The surface this binder covered was a broad, mixed patch of the target: exposed tryptophan, phenylalanine and leucine side chains, arginines scattered among them, and a strand whose backbone was open to pairing. The target was a bacterial DUF192 domain-containing protein; the binder was a 66-residue minibinder, a long leading loop followed by three helices. Nothing here was measured: the interfaces were generated by a model, and the effects on binding were predicted by scoring them.

The target's sequence: MLARNATRGTVLARRVRVARTGWTRFRGLMGVPALSPGEALLIERCRAIHTCFLRFAIDALFLDRRGCVVAAVRDLRPWRCRSGQRATRVLELPAGTLAATGTVTGDRVSFEGVERARLV
The starting binder's sequence: QLLRFNYPNELENPEMTAGEVVLEMYRQGSPELRRAIREEMEFLAAHSDDAEVRAMARDVLREIAQ

The two are predicted to dock like this:
């Protein structure tokens, strides 16, 4: 699945994984040595995250149900908590992605291929 | 092999601090998770170059010792 900044015409990630509630509990990005370039984790039904036990910084987009960025956090280091009011999803990205794409609050994010899962 | 679940990267209470998140994981965790948390907090208190992380780790260790 691909994530795009529709407002700026840039690609945020080419390999977006969707975290189900049961999978996101303890095993989200915990213990992973790095989030590879082009990878992302989309946490559905989520308005707040923590980075406890991560071994790397991330960028985070707090999205409303329309995909609008209600909060954008750059270089969120381990052992932190962040939230976005009115957010319904959080897109976790490699650190530096927001700077490289110029992504800010108010931009719109779109996803391609999520609803096209043929083998679920 | 660390716990399969129980405390997601998402927060149900958006007002929690990192220390509170760790303590909640500790209280609800298996003996293996509790040991892993204690060891990590001990490491962070001694070796982290972030003063806020060192303080959080010391506070967690103090609470665990009760």
């Amino acid at each position: 699945m691909l994530a795009r900044n529709a407002t700026r015409g840039t690609v945020l990630a080419r390999r977006v994984r969707v975290a189900r509630t049961g999978w996101t509990r303890f095993r989200g990005l915990m213990g992973v040595p790095a989030l590879s370039p082009g990878e992302a984790l989309l946490i559905e039904r989520c308005r707040a995250i923590h980075t406890c036990f991560l071994r790397f910084a991330i960028d985070a987009l707090f999205l409303d149900r329309r995909g609008c960025v209600v909060a954008a956090v750059r270089d969120l280091r381990p052992w932190r908590c962040r939230s976005g009011q009115r957010a319904t999803r959080v897109l976790e990205l490699p650190a530096g992605t927001l700077a490289a794409t110029g992504t800010v609050t108010g931009d719109r994010v779109s996803f391609e291929g999520v609803e096209r899962a043929r083998l679920v | 092999q660390l716990l399969r679940f129980n405390y997601p990267n998402e927060l149900e209470n958006p007002e929690m601090t990192a220390g509170e998140v760790v303590l909640e994981m500790y209280r609800q965790g298996s003996p293996e998770l509790r040991r892993a948390i204690r060891e990590e907090m001990e490491f962070l208190a001694a070796h982290s170059d972030d003063a806020e992380v060192r303080a959080m780790a010391r506070d967690v260790l103090r609470e665990i010792a009760q």

In the starting model, the binder's Asn9 and Leu11 paired backbone to backbone with the target's His50 and Ala48. Its helices gathered mostly around the target's Trp79, with Met25 and Ile37 on the target's Phe53. That design was the first template, and each step changed three residues at once.

The first step brought phenylalanine 5 to methionine, glutamic acid 10 to glutamine and asparagine 13 to aspartic acid. The modelled interaction got stronger, and this became the template. Glu10 had rested on the target's Cys46; Gln10 also reached Ile43 and hydrogen-bonded to the backbone of Arg45. Residues 5 and 13 made no lasting contact, so the neutral, polar glutamine may have helped most, though nothing isolated it.

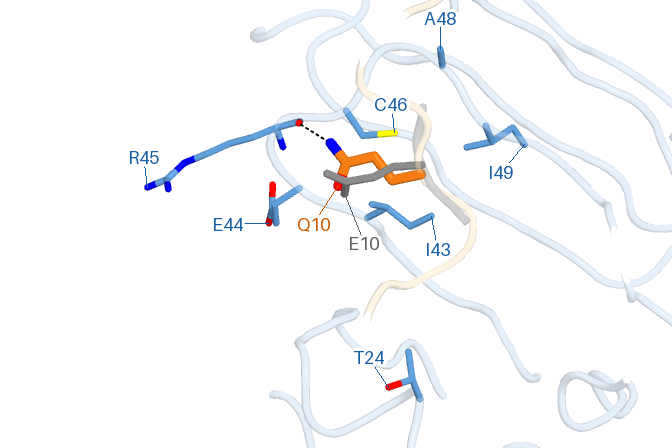
Glutamic acid 10 to glutamine, beside the target's Ile43, Arg45 and Cys46, with the old side chain gray, the new one orange and the target blue. In every panel, a dashed line is a polar contact in that particular model; the text counts only contacts that most of the models share.

The next step's mutations were leucine 11 to histidine, isoleucine 37 to leucine and glutamic acid 52 to arginine. The modelled interaction got far weaker, and the template stayed. Leu11 had paired with Ala48's backbone and sat against the target's Ala48, Ile49, His50 and Cys81. The new binder could not be placed reliably, so its contacts can't be read. Perhaps a polar ring suited that largely greasy spot poorly.

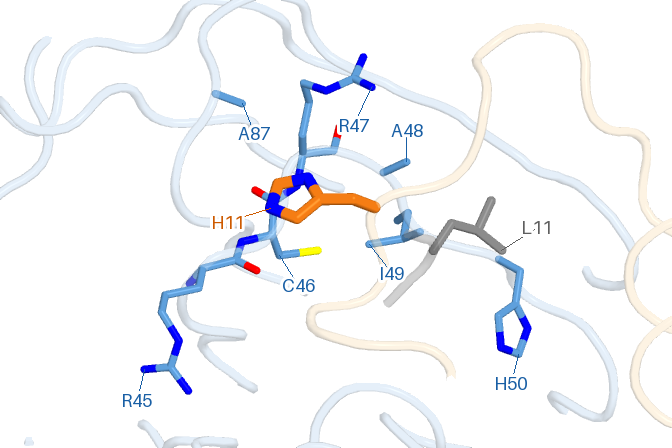
Leucine 11 to histidine, near the target's Ala48, Ile49 and His50.

Then came leucine 3 to tyrosine, proline 14 to asparagine and valine 22 to tyrosine. Again the modelled interaction became much weaker, and the template was kept. Leu3 had touched the target's Phe26 and Val22 its Trp79, while Pro14 had made only glancing contact. With no trustworthy placement afterwards, the contacts couldn't say which mutation did the harm.

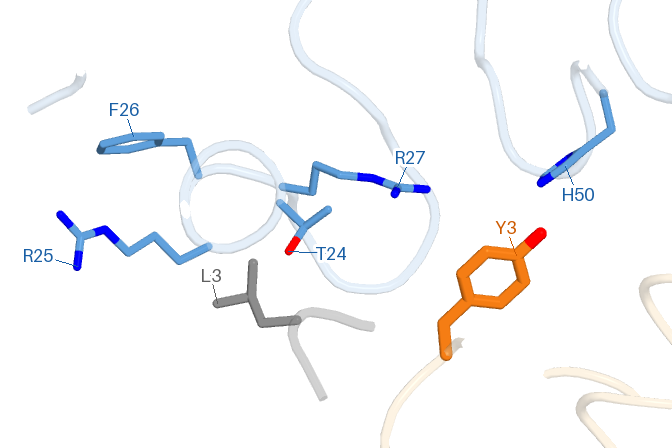
Leucine 3 to tyrosine, laid onto the earlier design's pose, near the target's Phe26 and Arg27.

Proline 8 to asparagine, leucine 11 to tyrosine and glutamic acid 52 to glutamine followed. The modelled interaction got weaker, so the template held. The binder shifted: Tyr11 lost the pairing with Ala48 and kept only a light touch on Arg47, and Asn9 lost its bonds to the target's His50 and Glu92. New contacts from Met25 to Phe26 and from Glu40 to Phe53 evidently didn't compensate. A bulkier, more polar side chain at 11 may have been part of the trouble.

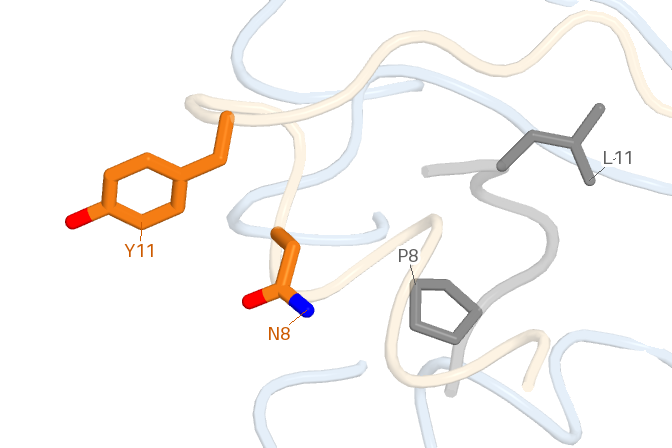
Leucine 11 to tyrosine and proline 8 to asparagine, with the old binder laid onto the new pose and no target residue close enough to draw.

Another step combined glutamine 10 to lysine, glutamic acid 40 to aspartic acid and methionine 41 to aspartic acid. The modelled interaction weakened greatly, and the template was unchanged. Gln10 had bonded to Arg45's backbone, Glu40 had formed a salt bridge with the target's Arg55, and both Glu40 and Met41 had lain against Trp79. No dependable pose replaced these. A positive lysine near the target's arginines was one likely cost; a charge in place of Met41 was another.

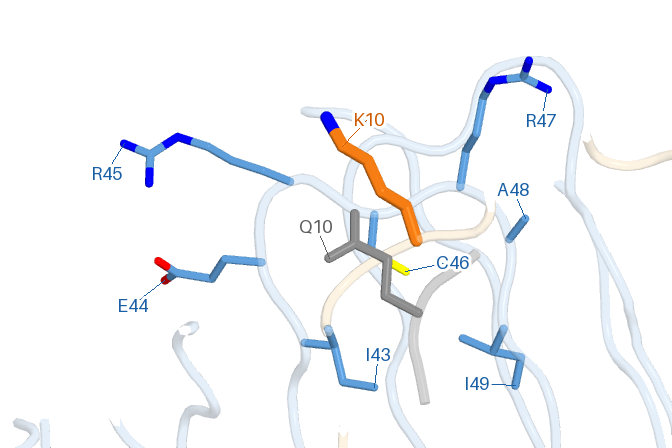
Glutamine 10 to lysine, beside the target's Ile43, Arg45, Cys46 and Arg47.

Leucine 3 to asparagine, leucine 11 to phenylalanine and methionine 16 to arginine were next. The modelled interaction got weaker, and the template remained. Phe11 moved to the target's Arg25 and Cys46, giving up Ala48, and Asn9 again lost His50 and Glu92 as the binder shifted. Asn3 dropped the contact with Phe26, although Met5 picked it up. The larger ring may not have fitted where leucine had been.

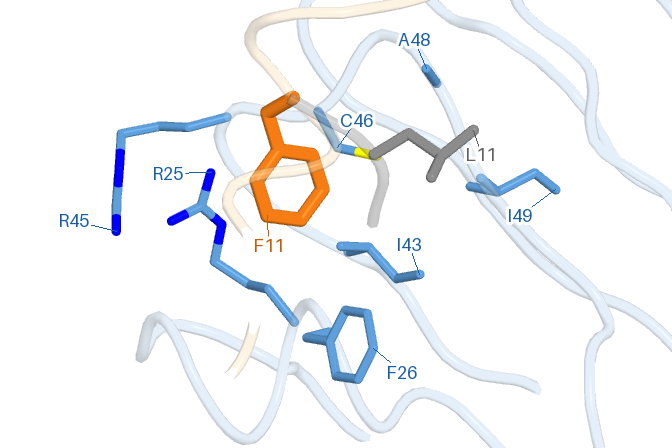
Leucine 11 to phenylalanine, near the target's Arg25, Cys46 and Ala48.

The following mutations were glutamine 10 to asparagine, valine 22 to tyrosine and alanine 36 to leucine. The modelled interaction got far weaker; the template did not change. Asparagine is shorter than glutamine and may not have reached Arg45's backbone, but the unreliable pose left that unconfirmed. Val22's contact with Trp79 was also at stake, whereas Ala36 had made none.

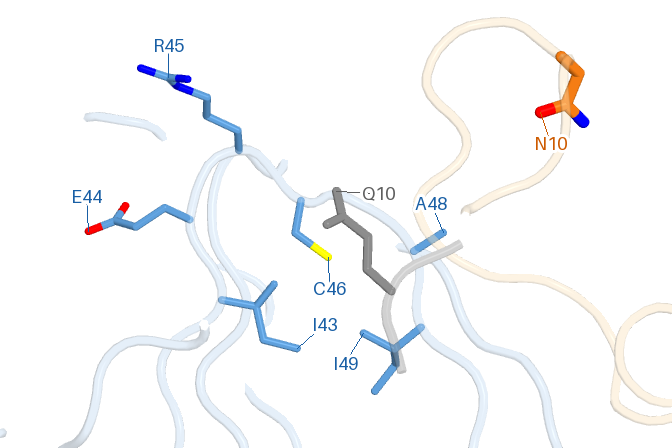
Glutamine 10 to asparagine, laid onto the earlier design's pose, near the target's Ile43, Arg45 and Cys46.

A further step held asparagine 9 to isoleucine, leucine 11 to tryptophan and valine 22 to aspartic acid. It made the modelled interaction much weaker, leaving the template in place. Asn9's side chain had hydrogen-bonded to Glu92 and to His50's backbone, which isoleucine's side chain cannot do. That was a plausible loss, but Leu11 and Val22 changed too, and no clear pose separated the three.

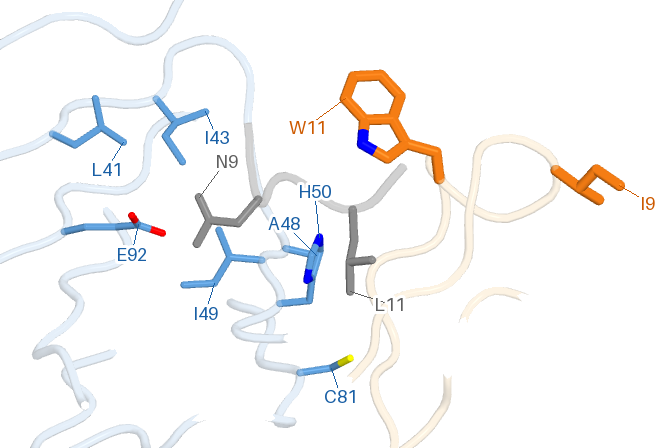
Leucine 11 to tryptophan and asparagine 9 to isoleucine, laid onto the earlier design's pose, near the target's Ala48, His50 and Glu92.

Proline 8 to leucine, glutamine 10 to methionine and methionine 56 to phenylalanine came together. The modelled interaction got far weaker, and the template stood. Yet Leu8 found the target's Trp23, Phe56 stayed on Trp79, and Met10 kept Ile43 and Cys46 while adding Thr21. Only the bond to Arg45's backbone was clearly lost. The contacts didn't explain so large a drop.

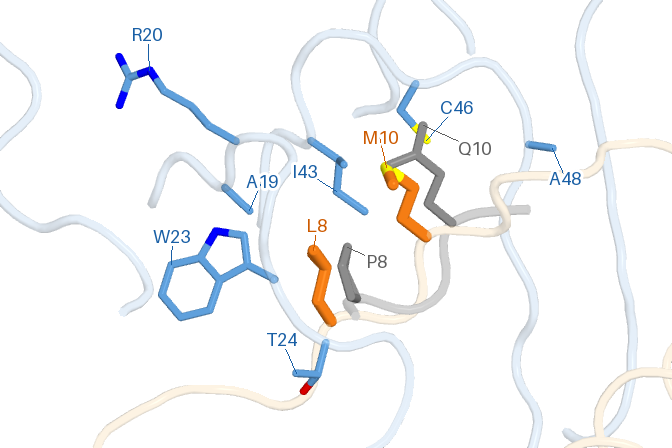
Glutamine 10 to methionine and proline 8 to leucine, near the target's Trp23, Ile43 and Cys46.

The same loop changed again with proline 8 to alanine, asparagine 9 to histidine and glutamine 10 to proline. This time the modelled interaction got stronger, and the variant became the new template. His9 kept its backbone pairing with His50 and added the target's Trp23 and Leu29. Pro10 lost the bond to Arg45 but met Trp23, Ile43 and Cys46, while Ala8's backbone bonded to Glu92. The binder shifted, bringing Leu3 to Phe53 and Arg4 to Arg55. More aromatic and nonpolar contact may have outweighed the lost polar bonds; the three mutations can't be separated.

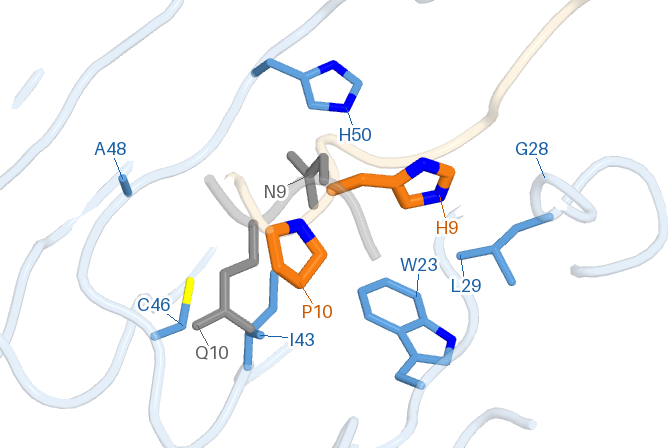
Glutamine 10 to proline and asparagine 9 to histidine, near the target's Trp23, Leu29, Cys46 and His50.

Against this template, one step set glutamine 1 to aspartic acid, asparagine 6 to proline and valine 53 to alanine. The modelled interaction was essentially unchanged, and the template was retained. Asp1 gained a salt bridge with Arg55, while Pro6 lost the side-chain bond to Val32's backbone. Ala53 still touched Trp79. Gains and losses may simply have balanced.

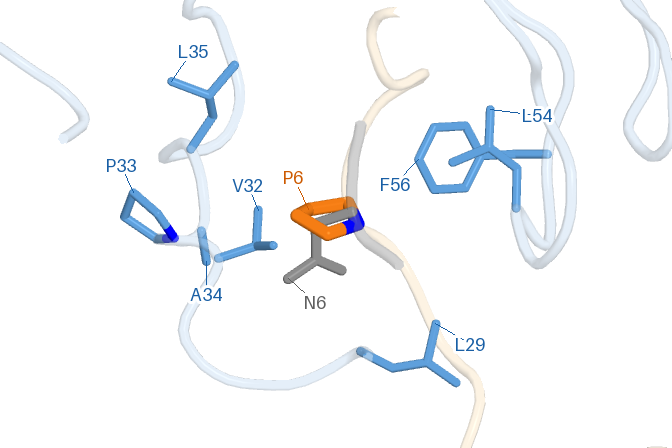
Asparagine 6 to proline, near the target's Val32, Pro33 and Ala34.

Alanine 8 to phenylalanine, histidine 9 to arginine and glutamic acid 12 to isoleucine were tried next. The modelled interaction became far weaker, so the template stayed put. Arg9 did form a salt bridge with Glu92, as opposite charges can, but it gave up Trp23, Leu29 and the backbone pairing with His50. Phe8 moved to Phe26, and the shifted binder lost Leu3's and Arg4's contacts. The new charge pair evidently did not make up for this.

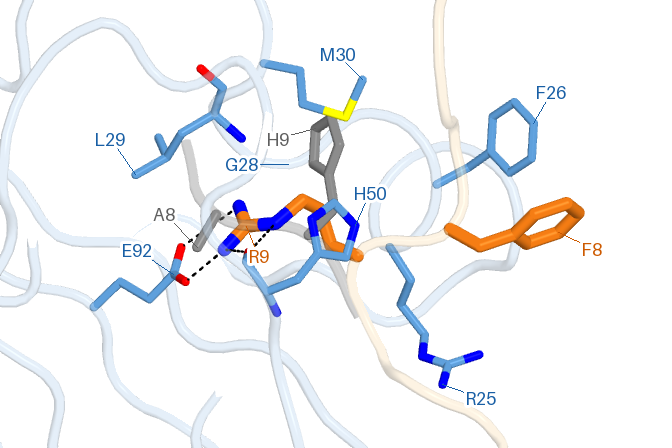
Histidine 9 to arginine and alanine 8 to phenylalanine, near the target's Phe26, Leu29, His50 and Glu92.

Tyrosine 7 to glutamine, alanine 18 to glutamic acid and leucine 44 to methionine formed another step. The modelled interaction weakened sharply, and the template was not replaced. Tyr7 had bonded to Arg17 and to Pro33's backbone while lying against Val32, Leu35 and Leu41. Glutamine lacks the aromatic ring for that greasy contact, a probable cost. Ala18 and Leu44 had both touched Trp79, and the new pose was too uncertain to apportion blame.

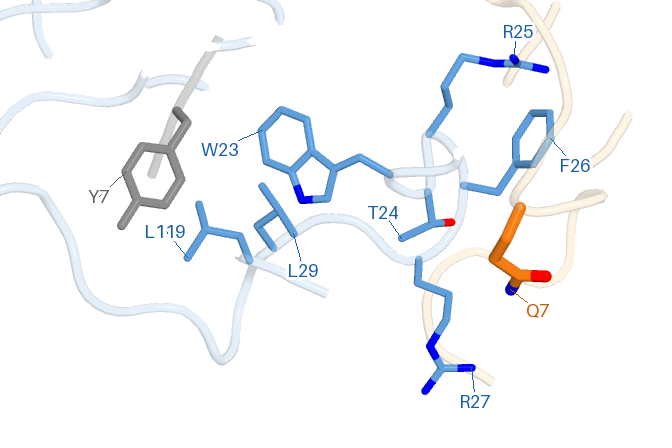
Tyrosine 7 to glutamine, laid onto the earlier design's pose, near the target's Trp23, Phe26 and Leu29.

Glutamic acid 12 to arginine, proline 14 to phenylalanine and valine 21 to phenylalanine came next. The modelled interaction got much weaker, and the template carried on. Val21 had sat against the target's His50 and Cys52, and Pro14 against Arg47; Glu12 had touched nothing steadily. Two added rings may have been too bulky there, but no reliable pose showed it.

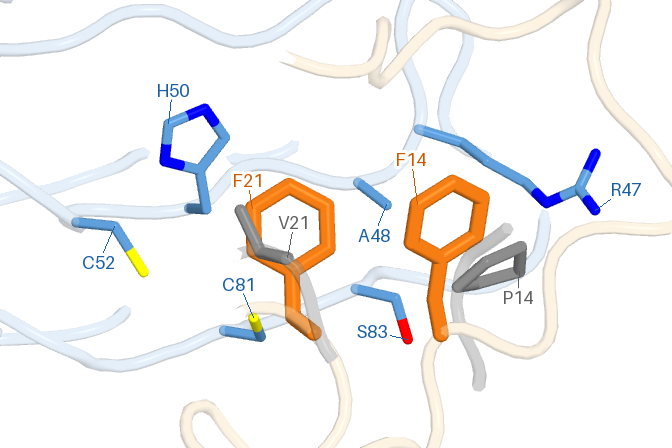
Valine 21 to phenylalanine and proline 14 to phenylalanine, near the target's Arg47, His50 and Cys52.

One step paired asparagine 6 to valine with glutamic acid 12 to arginine and methionine 25 to tyrosine. The modelled interaction held level, and the template was kept. Tyr25 stayed on Phe53, added Phe26 and Leu29, and hydrogen-bonded to His50. Meanwhile Val6 lost the bond to Val32's backbone, and Tyr7 lost both its hydrogen bonds. New aromatic contact may have offset the lost polar ones.

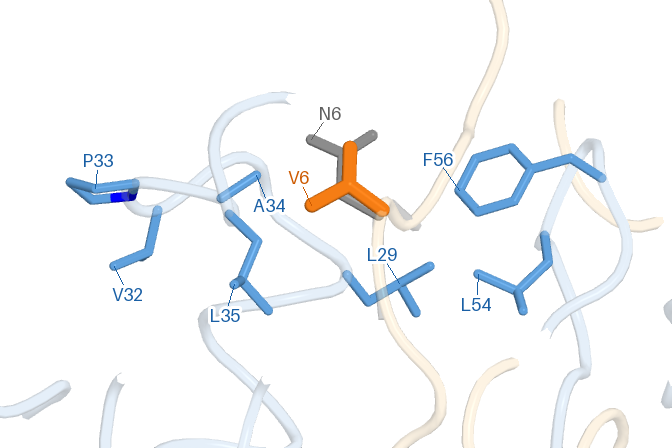
Asparagine 6 to valine, near the target's Val32, Ala34 and Leu35.

Methionine 5 to isoleucine, isoleucine 37 to leucine and methionine 56 to histidine followed. The modelled interaction got far weaker, leaving the template as before. Ile5 kept its backbone pairing with Phe53 and Leu37 its contact there, but His56 left Trp79. Asn6 also lost its bond to Val32's backbone, and Tyr7 its bond to Arg17. Replacing greasy Met56 with a more polar side chain may have contributed.

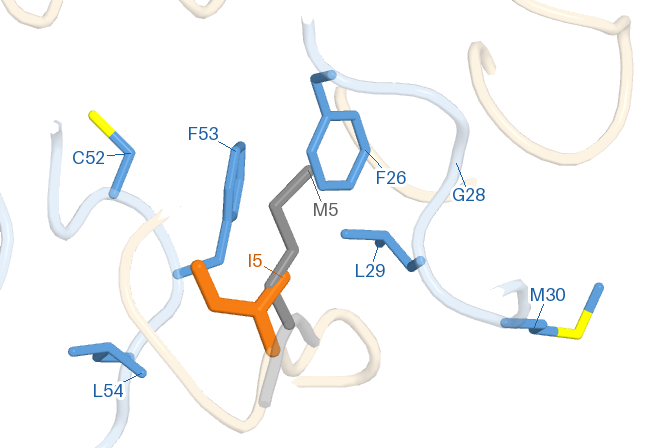
Methionine 5 to isoleucine, near the target's Leu29, Phe53 and Leu54.

The last step carried glutamic acid 12 to serine, alanine 18 to isoleucine and leucine 44 to phenylalanine. The modelled interaction got weaker, and the template survived. Ile18 stayed on Trp79 and added Arg80 and Cys81, and Phe44 also kept Trp79. Val53, however, lost that tryptophan, and Pro10 swapped Trp23 for Arg25. Added bulk may have disturbed its neighbors, but the contacts alone didn't settle it.

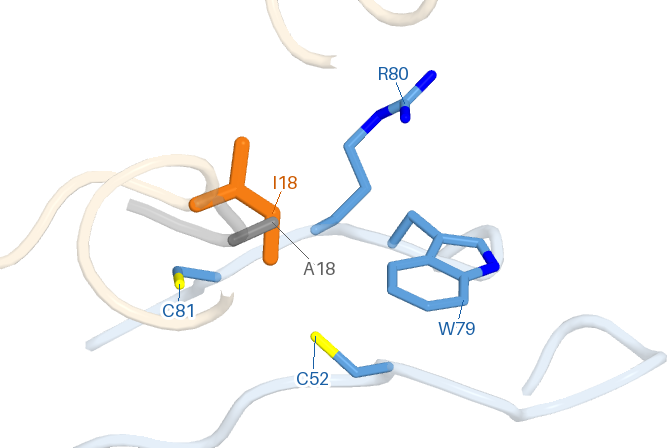
Alanine 18 to isoleucine, near the target's Trp79, Arg80 and Cys81.

The overall best was therefore the design that introduced Ala8, His9 and Pro10, on top of Met5 and Asp13 from the first step. Its modelled interaction was far stronger than the starting design's.

The final binder's sequence: QLLRMNYAHPLEDPEMTAGEVVLEMYRQGSPELRRAIREEMEFLAAHSDDAEVRAMARDVLREIAQ

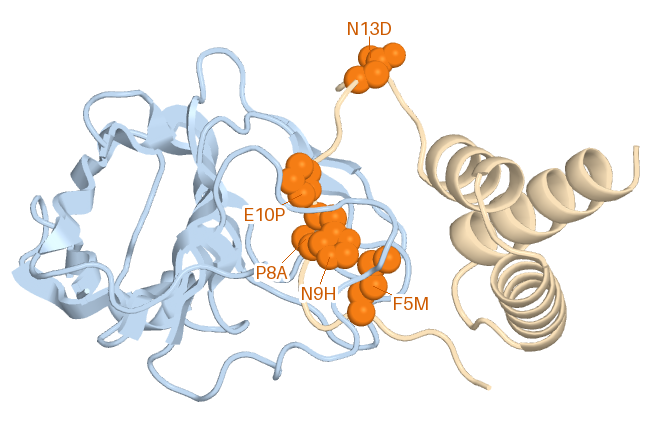
The whole final complex, with the target pale blue, the binder pale orange and the side chains that differ from the start as orange spheres.

So what did this target want from a binder? The predictions favored a loop that paired with the strand around Ala48 and His50. At position 11 that meant leucine: histidine, tyrosine, phenylalanine and tryptophan all came in weaker combinations. Beside it, small Ala8, aromatic His9 and compact Pro10 did best as a set. Glutamine at 10 also appeared in an improvement, whereas lysine, asparagine and methionine came only with large losses. Tyr7 was worth keeping for its mix of ring and hydrogen bonds, though its one replacement had company.

On the helices, Trp79 called for small or greasy neighbors: Ala18, Val22, Met41, Leu44, Val53 and Met56, with Glu40 also reaching Arg55. Charge at 18, 22 or 41 and tyrosine at 22 were best avoided, as each appeared only in large losses. Some positions were more forgiving: proline or valine at 6, alanine at 53 and tyrosine at 25 all sat in combinations that held level. Arginine at 12 appeared in both a level result and a large loss, so it was probably not decisive. Because mutations always came in threes, these remain preferences of the predictions, and whether any of these designs truly binds is unknown.